Editing a minibinder against an alanine N-acetyltransferase

The target was the [ribosomal protein bS18]-alanine N-acetyltransferase from Actinomycetaceae.

Target sequence: MGEGDAAIMETLERDIFAEDPWTSTMIEQELRAPGRLYLLAQAGGSEKSAAEPVGYGGVRIGPDADIMTIGVTRAWRGRGIGRELLNRLMEGAWSAGAERIFLEVRSSNVAAQRLYENAGFDAMGRVPRYFHHPLEDAITMRALAANRDFRHI

Starting binder: MDYEELFEFAEKVYEDFPTEEELIEYLKEEFPELYEEDPEFFNHVIRIFFSYFKNGGKPFRVEI

The predicted pose of the binder on its target:
């Protein structure tokens, strides 16, 4: 994603994270920062009609990579778009040399934790009071590059 | 000592450190038992706290 994508992210941010959106300044800083991979999800397009932005996500690249954000608009949730974004962010991190990928998830959100387990994440520990609106502990989950072996049994 | 105490201490001092790596090295000396229990988790938690403090208290988030 480039500079013109800041306006798209700002619009998506207000839909997806309405209670506590990143500011325009934060979005611009993230799109300029080195060591970031941001992806835009689009849907509803055809050969004659432009697809619309429906979600985005970002990962901080490094040996210890961090999923910083993933979001899908309310109109398009529940269709596998978030899972596809996650998979592509993970592939981008692995391809860039990540040894580990981390994320934080609300301790009460068991369904999301299971989705991340299916993507290769395991729970590591609890981070007190990390989330707000409402206040809640996070579970830190980690995926390891060494465990991404292909299936052969 | 626990991760709530780590957060509170880090919040008071983070501005003195230009990088998360420098903050990590400093906090190892202040919270050695947390570090020794799980060095990888310790380093990760400080990295996300550093980002949190620098970004006006905005956690990493997922809505899918």
């Amino acid at each position: 994603m480039g500079e013109g994508d800041a306006a798209i992210m700002e619009t998506l941010e207000r839909d997806i994270f309405a209670e506590d959106p990143w500011t325009s300044t934060m979005i611009e800083q993230e799109l300029r920062a080195p060591g970031r991979l941001y992806l835009l999800a689009q849907a509803g397009g055809s050969e004659k009609s432009a697809a619309e932005p429906v979600g985005y996500g970002g990962v901080r690249i490094g040996p210890d990579a961090d999923i910083m954000t993933i979001g899908v608009t309310r109109a398009w949730r529940g269709r596998g778009i978030g899972r596809e974004l996650l998979n592509r962010l993970m592939e981008g991190a692995w391809s860039a040399g990540a040894e580990r990928i981390f994320l934080e998830v609300r301790s009460s959100n068991v369904a999301a934790q299971r989705l991340y387990e299916n993507a290769g994440f395991d729970a590591m520990g609890r981070v007190p009071r990390y989330f707000h609106h409402p206040l809640e502990d996070a579970i830190t989950m980690r995926a390891l590059a060494a465990n991404r072996d292909f299936r052969h049994i | 000592m626990d991760y709530e105490e780590l957060f509170e201490f880090a919040e008071k001092v983070y501005e003195d450190f230009p990088t998360e790596e420098e903050l990590i090295e400093y906090l190892k000396e202040e919270f050695p038992e947390l570090y020794e229990e799980d060095p990888e988790f310790f380093n990760h938690v400080i990295r996300i706290f550093f980002s949190y403090f620098k970004n006006g208290g905005k956690p990493f988030r997922v809505e899918i």

All structures and outcomes here were predicted by computation and judged at the binding interface, not measured.

Mutant 1. F60P seemed to diminish predicted affinity. Phe60, in the binder's C-terminal loop, had packed against target Asp66 and Met68. Proline kept the Met68 contact and a backbone hydrogen bond to target Tyr130 but no longer reached Asp66. Its small, rigid ring probably fitted the site less well. The starting binder remained the working design.

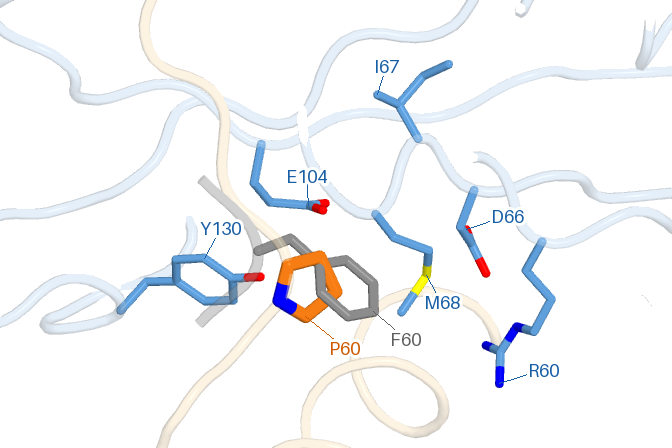
F60P near target Asp66, Met68 and Tyr130, with the old side chain gray, the new one orange and target residues blue. Here and below, any dashes link polar atoms that lie close in one sampled model; the text counts only contacts that most of the models share.

Mutant 2. Predicted binding after T19S/I48V/S51R: reduced, tentatively. In binder helix 4, Ile48 had touched target Glu104, Val127 and Tyr130, whereas the shorter valine reached only Tyr130. Arg51 formed a salt bridge with target Asp66, but placed positive charge beside target Arg60, to which serine had hydrogen-bonded. Lost packing and repulsion may both have mattered. Binder position 19 made no steady contact in either form. The edits were dropped.

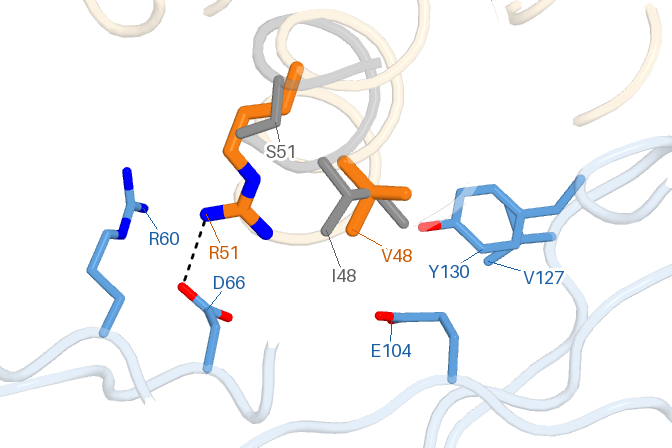
I48V and S51R with target Arg60, Asp66, Glu104, Val127 and Tyr130.

Mutant 3. What was modeled here was Y52M/V62A/I64N, and it appeared to impair binding. The binder's terminal Ile64 had nestled among target Ile70, Gly82, Leu115 and Tyr116, a largely nonpolar site that asparagine abandoned. Met52 traded tyrosine's hydrogen bond and packing with target His132 for contact with Tyr130. Ala62 gained a backbone hydrogen bond to target Glu104, but the set as a whole was discarded.

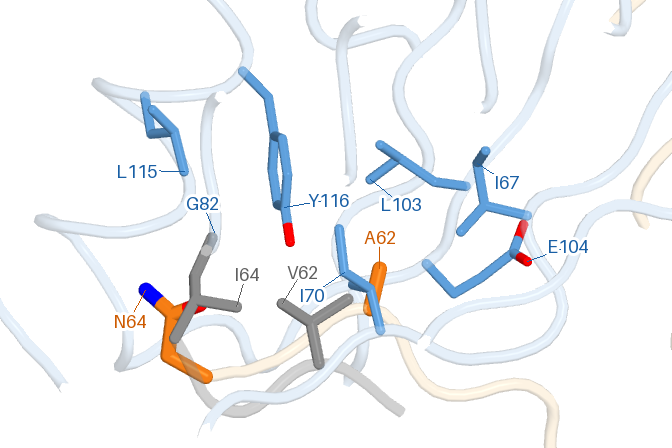
I64N and V62A with target Ile70, Gly82, Glu104, Leu115 and Tyr116.

Mutant 4. E40A/P59F, when placed in the working design, shifted predicted binding unfavorably. In binder helix 4, Glu40 had paired with target Arg100 and Arg142 and packed on Phe102 and Met124; alanine scarcely reached this surface. In the loop, Phe59 lay against target Trp22, Glu30 and Met68, giving up proline's packing on Tyr130 and Phe131. Either loss could have contributed, and neither edit was kept.

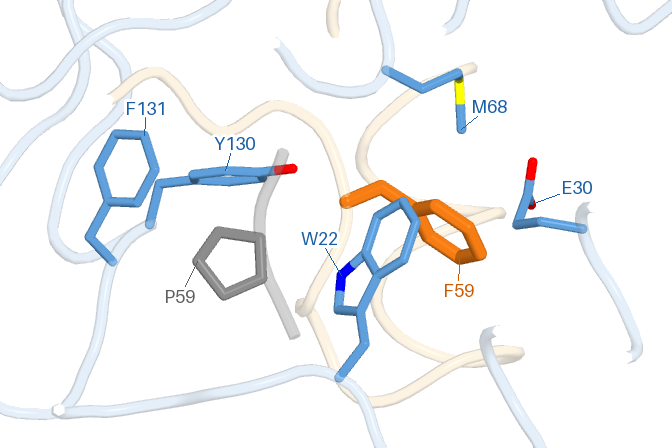
P59F with target Trp22, Glu30, Met68, Tyr130 and Phe131.

Mutant 5. E4I/F50H seemed to enhance predicted affinity. In binder helix 1, Glu4 had packed on target Pro128, and isoleucine extended that contact to Arg129. Binder position 50 had no steady partner before or after, although nearby Arg47 gained a hydrogen bond to the backbone of target Asp64. The contributions could not be separated. This mutant became the working design.

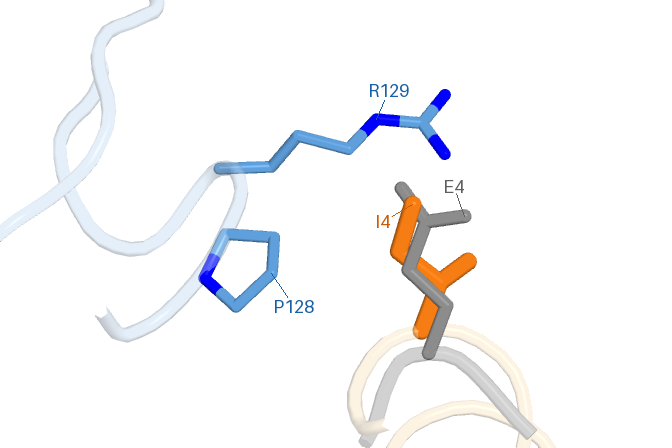
E4I beside target Pro128 and Arg129.

Mutant 6. Predicted binding after I4D/F7Y/E8D: improved, tentatively. All three helix 1 residues converged on target Arg129. Asp4 still touched target Pro128 and added a salt bridge and a backbone hydrogen bond to the arginine. Binder positions 7 and 8, previously without steady contacts, now supplied packing and a second salt bridge, respectively. Two carboxylates and an aromatic ring plausibly complemented the flat, positive guanidinium group. All three edits were carried forward.

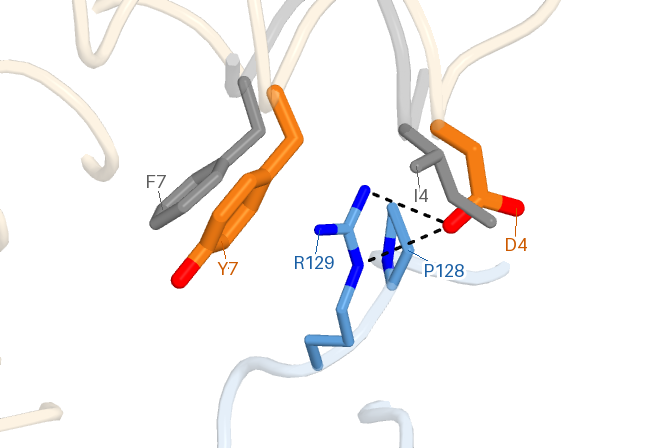
I4D and F7Y beside target Pro128 and Arg129.

Mutant 7. The model in this case carried I48V/F60L/R61E, and it appeared to impair binding severely. Binder Arg61 had formed a salt bridge with target Glu13 and backbone hydrogen bonds with Met68 and Ile70. Glutamate lost these and sat near the like charge of target Asp20, suggesting that this acidic neighborhood favored a cation. Val48 again reached only target Tyr130, and Leu60 lost target Asp66. The working design stood.

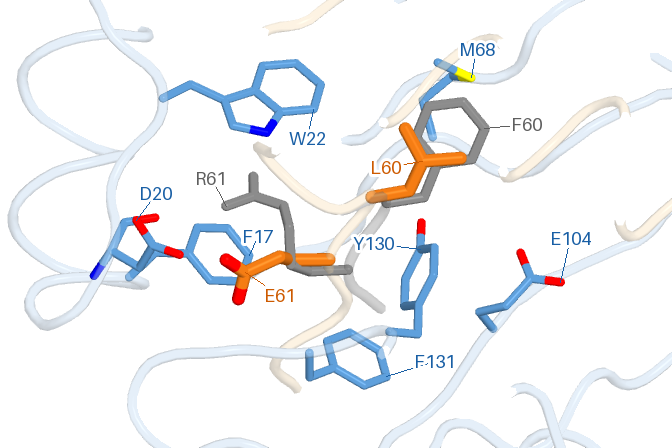
R61E and F60L with target Phe17, Asp20, Met68, Tyr130 and Phe131.

Mutant 8. E40D/H44W/Y52V, introduced into the working design, shifted predicted binding sharply for the worse. The complex could not be modeled reliably, so the new contacts were unknown. Binder His44 had packed on target Phe102 and Thr140 and hydrogen-bonded to Glu104, and tryptophan may have been too bulky there. Asp40 shortened the reach toward target Arg100 and Arg142, while Val52 lacked the ring and hydroxyl that had engaged target Arg129, Tyr130 and His132. None was retained.

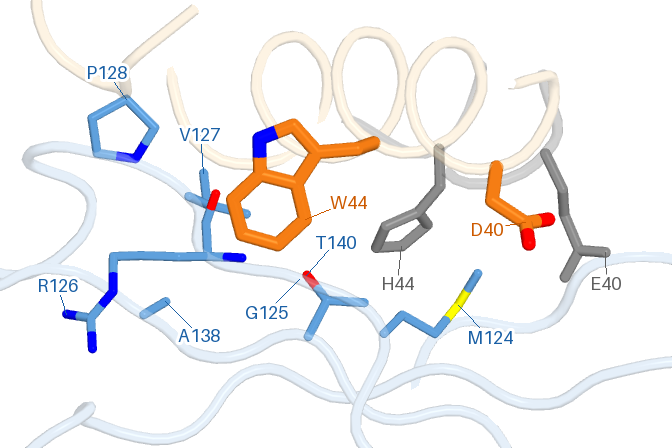
H44W and E40D, laid onto the earlier design's pose, near target Met124, Val127 and Thr140.

Mutant 9. I64D seemed to weaken predicted affinity. Aspartate made no steady contact where isoleucine had packed among target Ile70, Gly82, Leu115 and Tyr116. Burying a charge is costly, and this single edit supported the hint from mutant 3 that the site preferred a hydrophobic side chain. Isoleucine stayed.

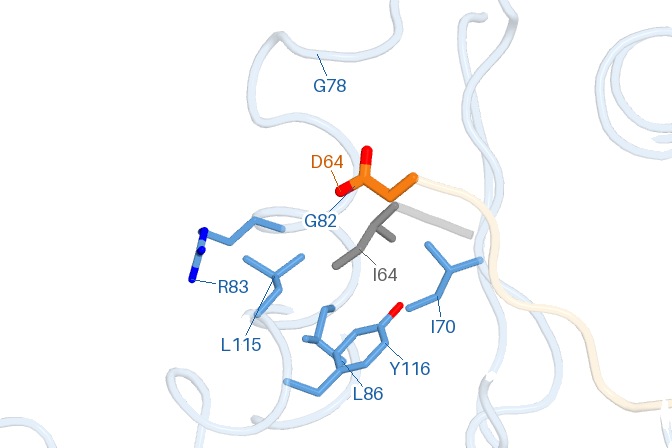
I64D with target Ile70, Gly82, Leu115 and Tyr116.

Mutant 10. Predicted binding after F41Q/K58F/F60Y: greatly reduced, tentatively. No dependable arrangement of the complex emerged. Binder Phe41 had covered target Met124, Gly125, Val127 and Thr140, a patch probably ill suited to polar glutamine. Phe58 could not replace lysine's salt bridge with target Asp20, and Tyr60 added a hydroxyl to the ring that had lain on target Asp66 and Met68. The set was rejected.

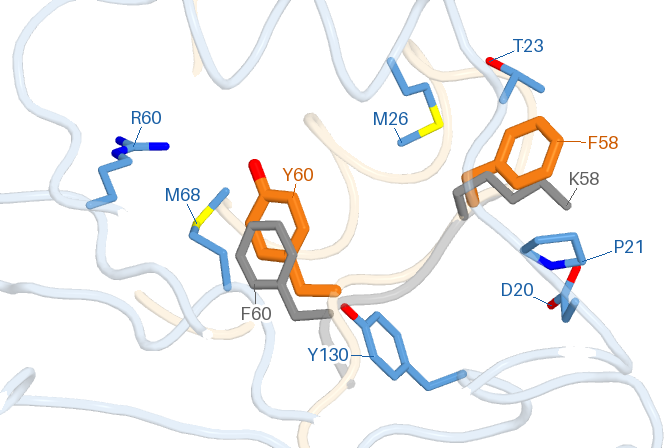
F60Y and K58F with target Asp20, Met26, Met68 and Tyr130.

Mutant 11. What was modeled next was F60M/E63Q, and it appeared to impair binding substantially. Met60 kept phenylalanine's partners, and Gln63 added target Ile16 and Val72 to glutamate's contacts with Phe17 and Ile70. These contacts did not explain the result, although binder Tyr52, Asn55 and Val62 each lost some packing. Both edits were set aside.

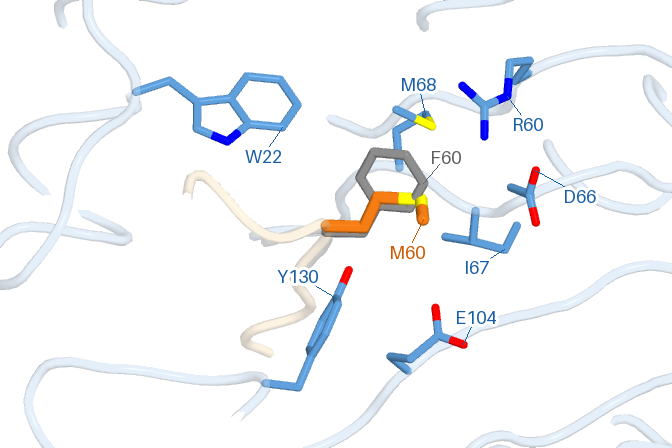
F60M with target Asp66, Met68 and Tyr130.

Mutant 12. Y52D/P59Y/V62I, placed in the working design, shifted predicted binding strongly downward. Asp52 hydrogen-bonded to target Tyr130 but lost Arg129 and His132. Tyr59 left target Trp22, Tyr130 and Phe131 for Met26. Ile62, though larger than valine, lost target Ile67 and Ile70 and touched only Tyr116, perhaps because space was tight. The working design was unchanged.

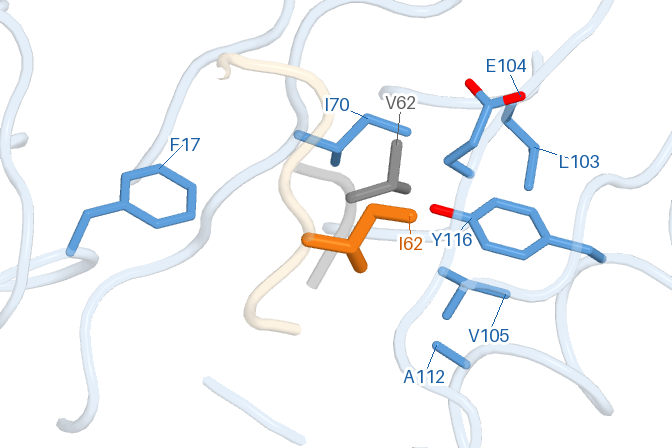
V62I with target Ile70, Leu103, Glu104 and Tyr116.

Mutant 13. E40M/N55R/P59Y seemed to diminish predicted affinity greatly. Met40 packed on target Arg100 and Arg142 but could form no salt bridges. Arg55 exchanged asparagine's contact with target Met26 for a salt bridge to Glu30, close to the like charge of Arg36. Tyr59 only grazed the target, again suggesting that compact proline suited this loop better than an aromatic residue. Nothing was carried forward.

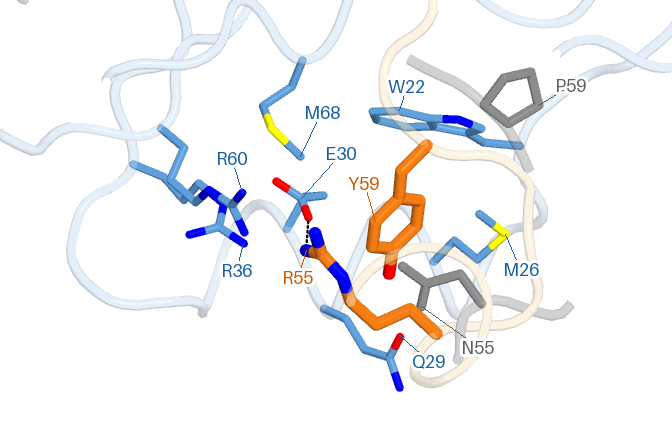
P59Y and N55R with target Trp22, Met26, Glu30 and Arg36.

Mutant 14. Predicted binding after F41Y/F49E/E63D: much reduced, tentatively. Tyr41 lost phenylalanine's contacts with target Gly125 and Val127. Glu49 hardly touched the nonpolar Val127 and Pro128, on which Phe49 had rested, and binder Tyr3 and Asp4 also lost Pro128. Asp63 gained a salt bridge with target Arg77. The combination was dropped.

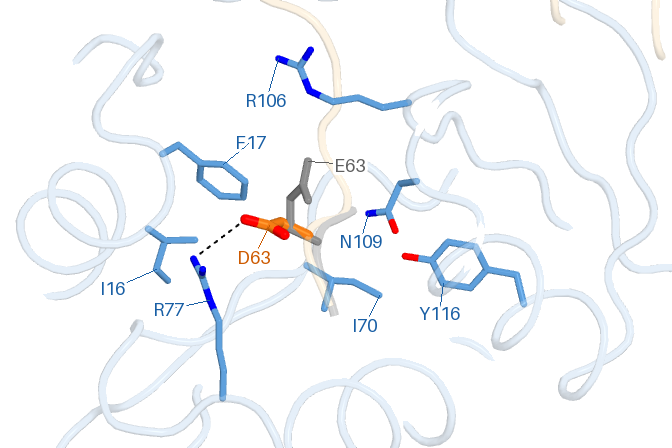
E63D with target Phe17, Ile70 and Arg77.

Mutant 15. Modeled on its own, E63D appeared to enhance binding. The shorter acid gave up packing on target Phe17, kept the backbone hydrogen bond to Ile70 and again paired with Arg77, the likely source of the gain. This implicated the more polar side chains at binder positions 41 and 49 in the previous decline. Asp63 joined the working design.

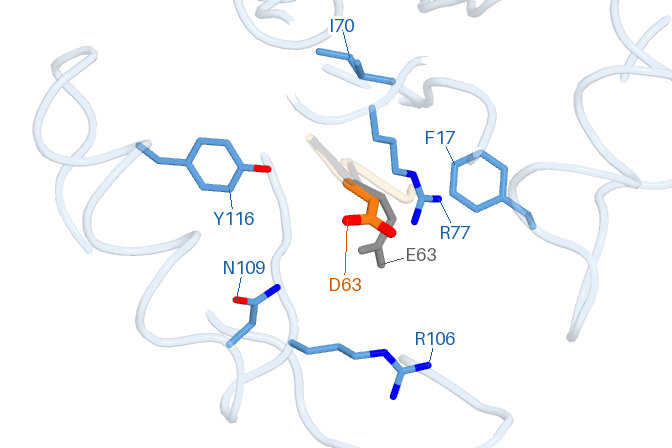
E63D on its own, with target Phe17, Ile70 and Arg77.

Mutant 16. D4E/D8E/F60T, when placed in the working design, shifted predicted binding very unfavorably. Glu4 kept a salt bridge to target Arg129 but lost the backbone hydrogen bond and the Pro128 contact, while Glu8 barely met the arginine. Since charge was unchanged, length seemed to matter there. Thr60 added a hydrogen bond to target Tyr130 but lost Asp66. The edits were discarded.

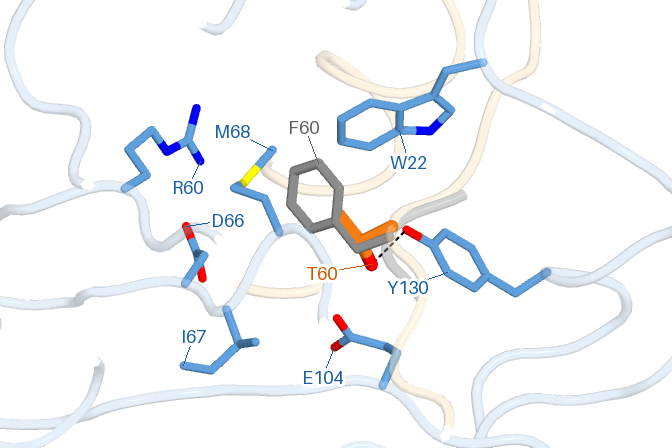
F60T with target Asp66, Met68 and Tyr130.

Mutant 17. E40I/S51F/V62A seemed to enhance predicted affinity. Binder Ser51 had been without a steady partner, and phenylalanine packed on the hydrophobic target residues Trp22, Met26 and Met68. Ala62 traded target Ile67 and Ile70 for Leu103 and a backbone bond to Glu104, as in mutant 3, while neighboring Asp63 gained contacts with target Val105 and Arg106. Ile40 packed on target Arg100 and Phe102, so glutamate's salt bridges were dispensable in this combination. No one edit could be credited, and all three were adopted.

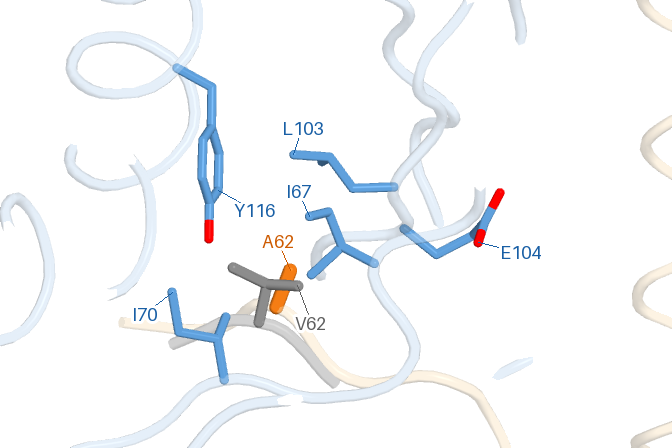
V62A with target Ile70, Leu103, Glu104 and Tyr116.

Mutant 18. Predicted binding after I40K/D63Q: reduced, tentatively. Lys40 lost target Phe102 and brought positive charge beside Arg100. Gln63 left target Val105, Arg106 and Asn109 for Ile16, Phe17 and Arg77, and binder Ala62 lost its hydrogen bonds to target Glu104 and Tyr116. Repulsion and a displaced tail were both plausible causes. The working design was retained.

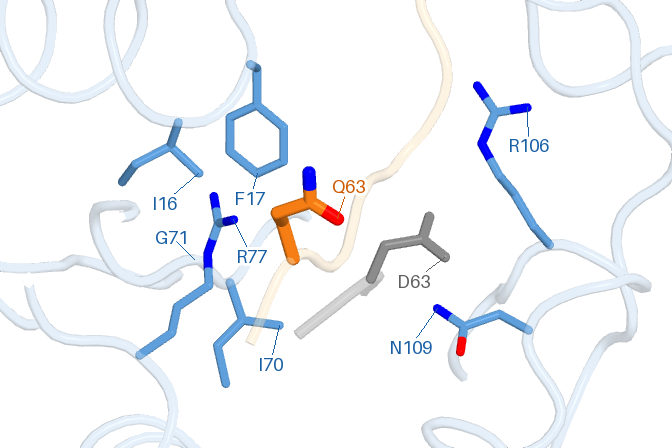
D63Q with target Ile16, Phe17, Arg77, Arg106 and Asn109.

Mutant 19. What was modeled in this case was D8R/F41M/F60H, and it appeared to impair binding markedly. Arg8 reversed the charge facing target Arg129 and lost the salt bridge. Met41 covered less than phenylalanine had, missing target Gly125 and Val127. His60 kept the same partners as Phe60, leaving its role unclear. These edits were not kept.

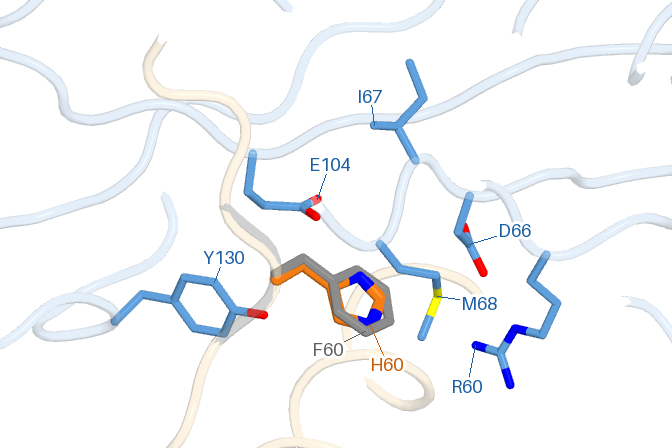
F60H with target Asp66, Met68 and Tyr130.

The best design overall was mutant 17, which differed from the start by E4D/F7Y/E8D/E40I/F50H/S51F/V62A/E63D. Its predicted binding was far better, and its interface was modeled with confidence.

Final binder: MDYDELYDFAEKVYEDFPTEEELIEYLKEEFPELYEEDPIFFNHVIRIFHFYFKNGGKPFRADI

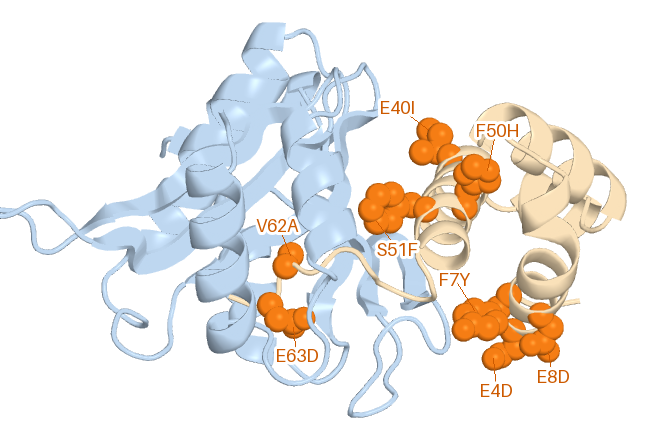
The final complex, with the target pale blue, the binder pale orange and side chains that differ from the start as orange spheres.

Against this target, the predictions favored three binder regions, although most evidence came from combined edits. In helix 1, they favored short acids at positions 4 and 8 and tyrosine at 7, gathered around target Arg129. In helix 4, they favored hydrophobic side chains: Ile40 on target Phe102, Phe41, Ile48 and Phe49 around target Val127, and Phe51 on target Trp22, Met26 and Met68. His44 and Tyr52 supplied both rings and hydrogen bonds.

In the C-terminal loop, the predictions favored cations at 58 and 61 facing target Asp20 and Glu13, proline at 59, phenylalanine at 60, a small residue at 62, aspartate at 63 and a hydrophobic residue at 64. Single edits supported the choices at 60, 63 and 64. The predictions disfavored polar groups on the nonpolar patches, added like charges beside target Arg60, Arg100, Arg129 or Asp20, and extra bulk at binder positions 44, 59 and 62. Every mutant that replaced Phe41 or Phe60 was predicted to bind less well.